Nanobody variants against a barstar domain-containing protein

The surface covered by this nanobody was a largely hydrophobic stretch of beta strands, bordered by loops and helices and carrying several charged side chains. It belongs to a barstar (barnase inhibitor) domain-containing protein from Micromonosporaceae.

Target sequence: MNDWWGSTDGLTVCSHSALVQVGMVLPVQGRMVVARLDGARMPDDSHVFYEFADALLVPRYFGWNWDALSDCLRDLNWLPAEQYLVVVENAARLLSDNLADRHTLFRMLDRAVRHWASSLGKKPVAFKVLLVCDDDQASPLRQEIANSIGPQAR

Starting nanobody: QVQLVESGGGLVQAGGSLRLSCAASRYISSSDLMAWFRRAPGKEREFVAAIWWSLWITYYADSVKGRFTISRDHAKNTVSLQMNSLRPEDTAVYYCAILEGRMWRVEEEYFDYWGQGTRVTVSA

Structure prediction before any mutation:
């Protein structure tokens, strides 16, 4: 059973070939926003801020720093939906120029996922992240993310 | 600007299968979402299934999950819908559609280009 949408509460790593061979079925439950990002286009923090802002239609007064991006991912009021999916292709190439920033991004994405999950008692809103990479990069990337976030990421 | 041509419709008995195909007249961008919609007699057009052109990430209406499979063929520049275990309520005109861009929803008003439709009739 590959219904990861219902069973995942964190950052999911999937190899490109596994995604092509097996596929991933998304639910149809109200409005869904799918934002696509390319890790190869985000070698440093400035590119991360630009690409996320562009993909999520972030308002023009965006602050262009990590705190501003964190606030945006936990708000999204300009883009109302019941489900959000962020897909990062070439995820092993994210922030290749600065691994400390790369780990900051992983923690920020994990906190966003947890923020939306903690909204129990309200109308459900899901926020999930799919990181796509080559087959030989998947296990190392999963380990790197787990090390960045800590034990509960398992 | 893009032309979409559906084919493969027809008459089939309940429990049977059909495969619909949709050919696009131009290159489809890696960021595009391809979808099937349908309109039954007396009803509004409704979402059936969608697939991203560059990734095998799919979306299905609850009424067709497990029975219908959407797929695409980059070499032929086509998207297909395999319809199994057909029921009389699947009788409709089926439309192929494209949503351009990075953000998408399943409501028909967000789709940019539409095919002419192909009729599927499922007899009891």
């Amino acid at each position: 059973m590959n219904d990861w949408w219902g069973s995942t509460d964190g950052l999911t790593v999937c190899s490109h070939s596994a995604l092509v061979q097996v596929g991933m079925v998304l639910p149809v439950q109200g409005r869904m926003v799918v934002a696509r990002l390319d890790g190869a286009r985000m070698p440093d923090d400035s590119h991360v801020f630009y690409e996320f802002a562009d993909a999520l239609l972030v308002p023009r007064y965006f602050g262009w720093n990590w705190d501003a991006l964190s606030d945006c991912l936990r708000d999204l009021n300009w883009l109302p939906a019941e489900q959000y999916l962020v897909v990062v292709e070439n995820a092993a190439r994210l922030l290749s120029d600065n691994l400390a920033d790369r780990h900051t991004l992983f923690r920020m994405l994990d906190r966003a996922v947890r923020h939306w999950a903690s909204s129990l008692g309200k109308k459900p809103v899901a926020f999930k992240v799919l990181l796509v990479c080559d087959d030989d990069q998947a296990s190392p990337l999963r380990q790197e993310i787990a090390n960045s976030i800590g034990p509960q990421a398992r | 600007q893009v032309q979409l041509v559906e084919s493969g419709g027809g008459l089939v008995q309940a429990g049977g299968s059909l495969r619909l195909s949709c050919a696009a007249s131009r290159y489809i961008s890696s960021s595009d979402l391809m979808a099937w919609f349908r309109r039954a007699p007396g009803k509004e057009r409704e979402f059936v299934a969608a697939i991203w052109w560059s990734l095998w990430i799919t979306y299905y209406a609850d009424s067709v999950k497990g029975r219908f499979t959407i797929s695409r063929d980059h070499a032929k520049n086509t998207v297909s819908l395999q319809m199994n275990s057909l029921r009389p309520e699947d009788t409709a005109v089926y439309y192929c559609a494209i949503l351009e861009g990075r953000m998408w929803r399943v409501e028909e008003e967000y789709f940019d280009y539409w095919g002419q439709g192909t009729r599927v009739t499922v007899s009891a």

All structures and effects came from computational prediction of the interface, and none was measured. Residues are numbered sequentially along each chain, not by an antibody scheme. Each mutation was made in the best nanobody so far, called the reference, and compared with it.

The first trial was L55M in CDR2, where the leucine lay against target L19 and E89. The mutation was predicted to be neutral, and the starting design remained the reference. Methionine found no steady partner, and binder W56 lost its contact with target G23, suggesting that these contacts contributed little.

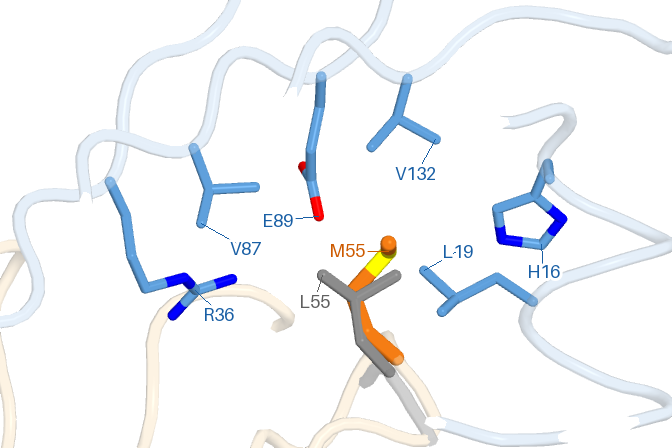
L55M near target L19 and E89, with the old side chain in gray, the new one in orange and target residues in blue. Only one of the repeated predictions is pictured each time, with dashes for its possible hydrogen bonds; some don't hold up in repeat predictions, and the text doesn't count them.

M103L changed a CDR3 methionine that sat among target V33, L57 and L79. The modelled interaction got stronger, and this variant became the reference. Leucine kept those partners and added target A35. Its branched, less flexible side chain probably fitted this hydrophobic patch more snugly.

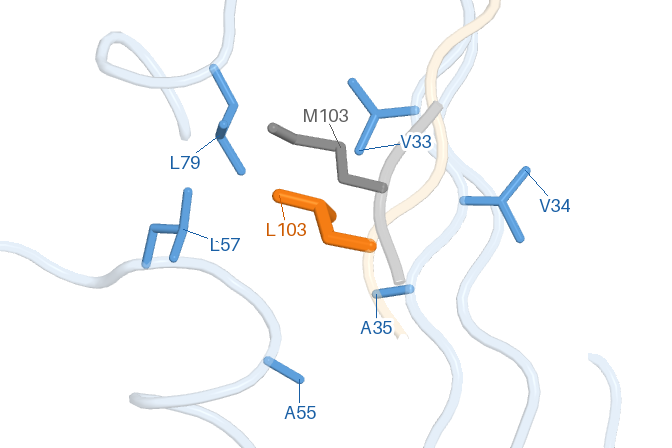
M103L among target V33, A35, L57 and L79.

W56G removed the side chain of a CDR2 tryptophan that touched target G23 and formed backbone hydrogen bonds with target L19 and M24. Predicted binding was essentially unchanged, so tryptophan stayed. Glycine held no stable contact and binder W52 lost target V34, while binder I57 gained target M24. The large ring appeared dispensable.

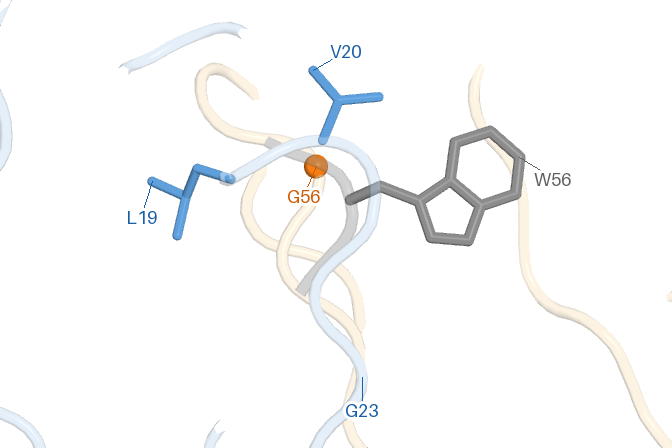
W56G beside target L19, V20 and G23.

Next came W52V, at a CDR2 tryptophan resting on target V34, R36 and V87. It was predicted to be deleterious and was dropped. Valine made no lasting contact with the target, although binder W56 picked up target V20. The short nonpolar side chain probably gave up the ring's packing without offering anything in its place.

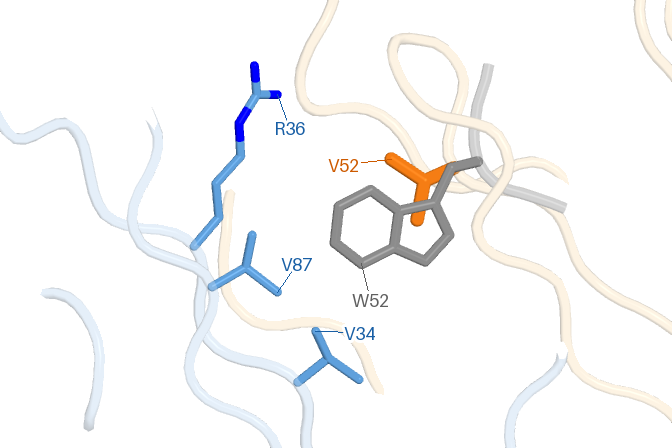
W52V with target V34, R36 and V87.

L103V shortened the CDR3 leucine that contacted target V33, A35, L57 and L79. The modelled interaction held about level, and leucine was retained. Valine reached only target L57, and binder R102 stopped leaning on target R36. The contacts did not explain why these losses were tolerated.

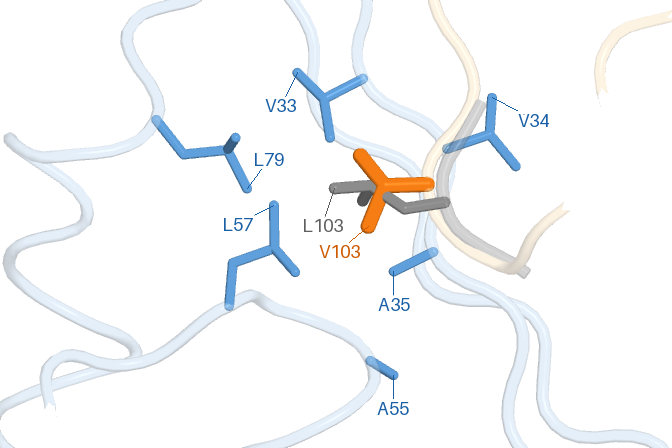
L103V among target V33, A35, L57 and L79.

W52E put an acid in place of the CDR2 tryptophan covering target V34, R36 and V87. This was predicted to be beneficial, and the new reference carried W52E/M103L. Glutamate lay along target R36 and formed a salt bridge with it. In the binder framework, F47 gained contact with target V28, and Y60 formed backbone hydrogen bonds with target L26 and V28. Since valine had fared worse here, removing bulk was unlikely to be the whole explanation. A charge complementary to the arginine, perhaps with some reseating of the binder, seemed more plausible.

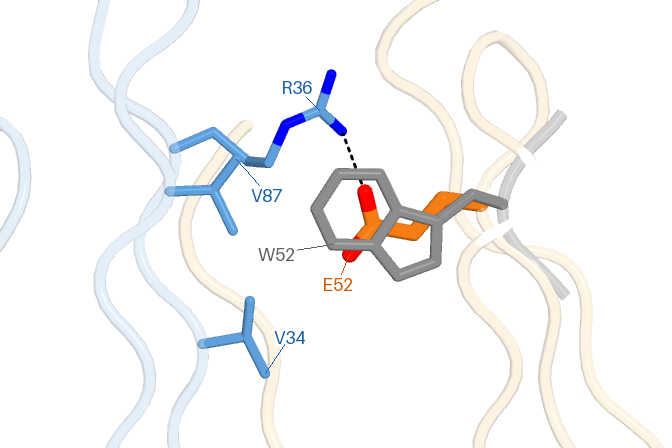
W52E with target V34, R36 and V87.

In W56M, the CDR2 tryptophan being replaced touched target V20 and G23 and paired through its backbone with target M24. The predicted effect was neutral, leaving the reference as it was. Methionine kept the backbone bond and the contact with target G23, but not V20. As with glycine, side-chain identity seemed to matter little here.

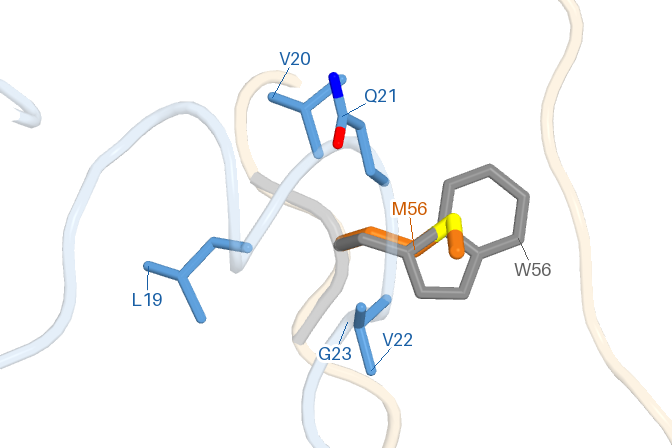
W56M beside target L19, V20 and G23.

I57V trimmed one carbon from the CDR2 isoleucine that rested on target L26. The modelled interaction became much weaker, and the mutation was discarded. Valine contacted target L19 instead, binder W56 lost target G23, and the backbones of binder S31 and G101 gained hydrogen bonds to target R36. The position may need enough hydrophobic reach to meet target L26, with a shorter side chain letting the loops settle differently.

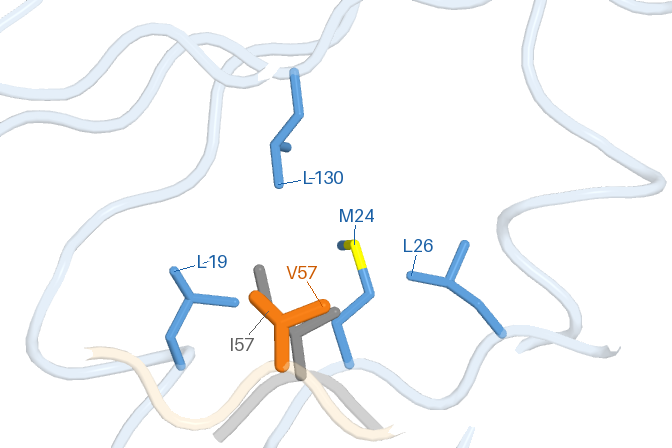
I57V near target L19, M24, L26 and L130.

Y59V replaced a CDR2 tyrosine spread across target L26, V28, M32 and V34. It was predicted to be neutral and was not carried forward. Valine retained target L26 and V28, while binder Y60 lost its backbone bonds to them and binder W56 lost target G23. New contacts may have compensated: the backbone of binder S30 bonded to target R36, and binder L103 reached target V33 and L56.

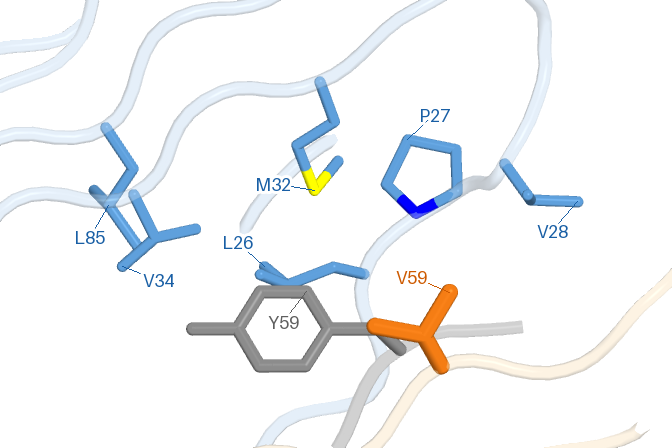
Y59V with target L26, V28, M32 and V34.

L103V was then tried in the reference containing E52, where the CDR3 leucine touched target A35 and L57. The modelled interaction got weaker, so leucine stayed. Valine contacted only target A55, binder R105 lost a hydrogen bond to the backbone of target P80, and binder W104 gained target R36. The same mutation had been neutral earlier, when valine still reached target L57. The cost of a shorter side chain therefore seemed to depend on how the rest of the binder sat.

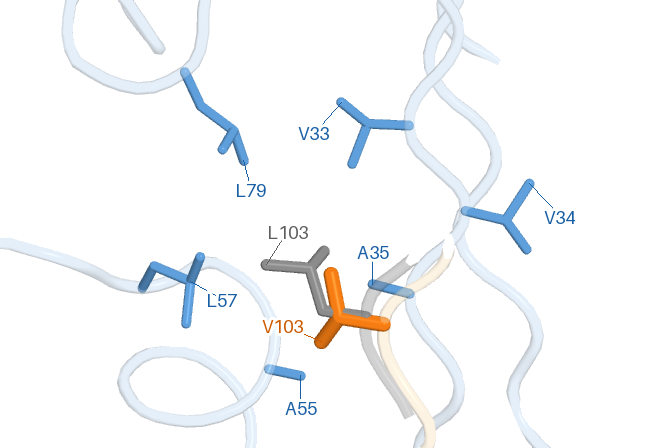
L103V near target A35, A55 and L57.

R102L removed the charge of a CDR3 arginine that formed salt bridges with target E51 and D54, close to the like-charged target R41. It also lay against target R36 and A55 and shared a backbone hydrogen bond with that R36. The mutation was predicted to be deleterious and was set aside. Leucine kept the backbone bond and the contact with target A55, and the backbone of binder S31 gained a bond to target R36. The lost salt bridges had probably been worth more than any repulsion from target R41 had cost.

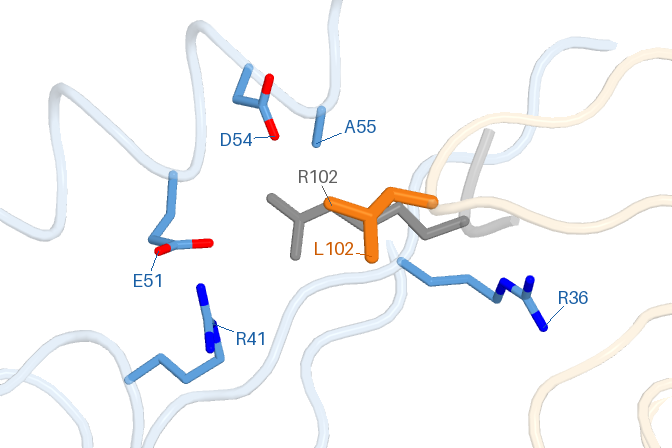
R102L with target R36, R41, E51, D54 and A55.

T58I altered a CDR2 threonine that paired backbone to backbone with target M24 and L26, and whose hydroxyl also bonded to the backbone of target M24. A weaker modelled interaction resulted, and threonine was kept. Isoleucine preserved the backbone pairing and touched target V25, but had no hydroxyl to offer. The added packing apparently did not repay the lost hydrogen bond at the strand edge.

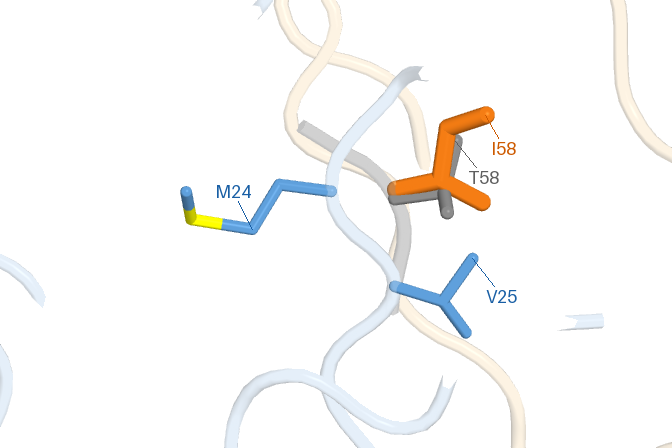
T58I beside target M24 and V25.

V106F enlarged a CDR3 valine whose only partner was target V28. The modelled interaction got much stronger, and the mutation joined the reference. Phenylalanine spanned target V28, M32 and V34. Nearby, binder W104 gained target R36, and binder R105 exchanged its hydrogen bond to target P80 for packing against target L79; binder W56 lost target G23. The ring probably covered hydrophobic surface that valine had been too small to reach.

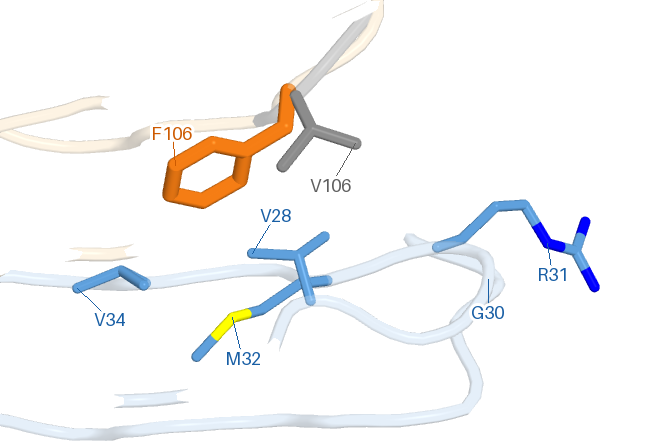
V106F with target V28, M32 and V34.

I57L moved the branch point of the CDR2 isoleucine, which now touched target M24 and L26. The change was predicted to be neutral, and isoleucine remained. Leucine kept both partners and added target L130, while target R36 lost its salt bridge with binder E52 and gained a bond to the backbone of binder S30. Unlike valine, leucine still reached target L26, which may be why it was tolerated.

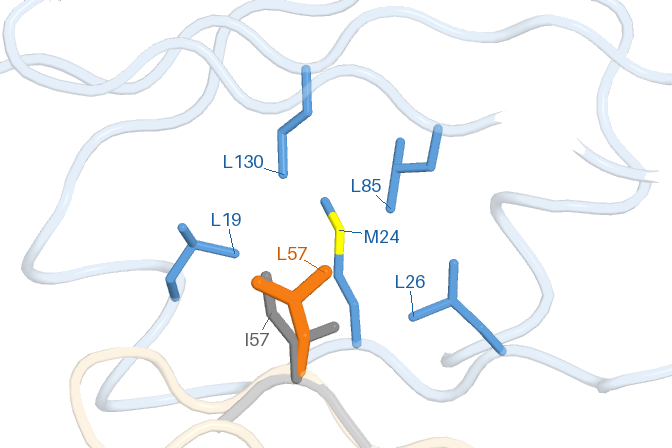
I57L near target M24, L26 and L130.

W104V replaced a CDR3 tryptophan that lay on target V34 and R36 and made a backbone hydrogen bond with that V34. Predicted binding hardly moved, and the reference stood. Valine kept both the bond and the packing with target V34, losing only target R36. The useful contacts here apparently did not require a large ring.

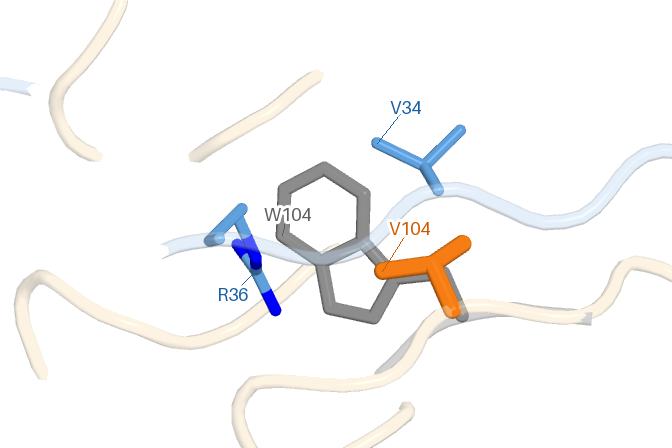
W104V beside target V34 and R36.

W104R placed a positive charge at the same site, where tryptophan contacted target V34 and R36. It too was predicted to be neutral and was not adopted. Arginine preserved the backbone bond and packing with target V34, though it sat near the like-charged target R36. The backbone of binder S30 gained a bond to target R36, and binder R105 lost target V33. Tolerance of such different side chains suggested that position 104 worked mainly through its backbone.

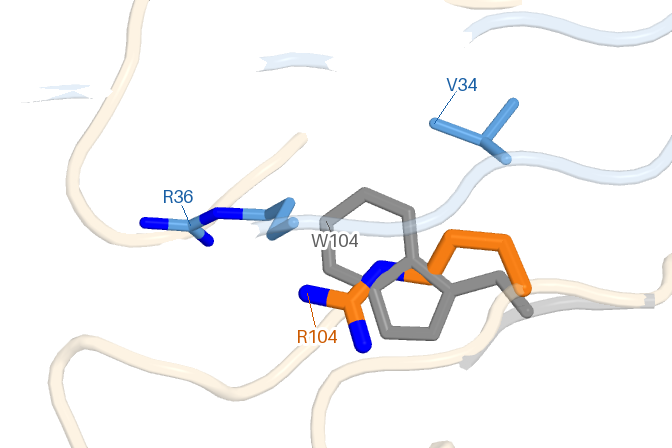
W104R beside target V34 and R36.

The best design overall was W52E/M103L/V106F. Its modelled interaction was much stronger than that of the starting nanobody, and its interface was predicted with confidence.

Final nanobody: QVQLVESGGGLVQAGGSLRLSCAASRYISSSDLMAWFRRAPGKEREFVAAIEWSLWITYYADSVKGRFTISRDHAKNTVSLQMNSLRPEDTAVYYCAILEGRLWRFEEEYFDYWGQGTRVTVSA

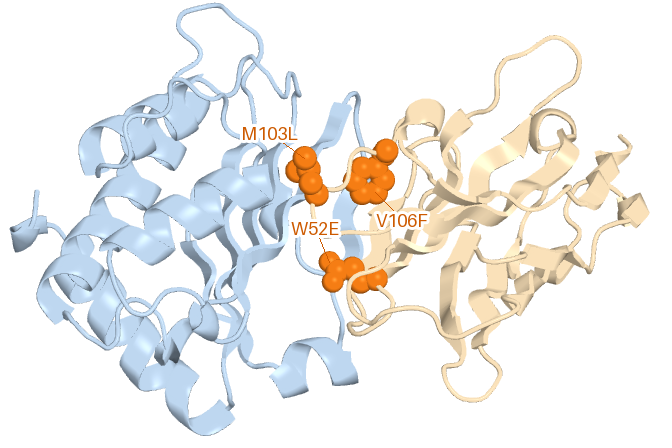
The whole final complex, with the target in pale blue, the binder in pale orange and the side chains that differ from the start as orange spheres.

Taken together, the predictions favored a binder that pairs its backbone with two target segments and covers the hydrophobic surface around them. Binder residues 56, 58 and 60 ran along target M24 to V28, while binder 102 and 104 paired with target R36 and V34. The preferred hydrophobic side chains were phenylalanine at 106 over target V28, M32 and V34, leucine at 103 against target A35, L57 and L79, and isoleucine or leucine at 57 reaching target L26. The preferred polar ones were threonine at 58 for the backbone of target M24, arginine at 102 for target E51 and D54, and glutamate at 52 beside target R36, although that last salt bridge was lost in one variant without evident cost.

Binder positions 55, 56, 59 and 104 tolerated the replacements tried. The predictions argued against valine at 57 above all, and also against valine at 52, valine at 103 once E52 was present, and nonpolar replacements for the hydroxyl at 58 or the charge at 102.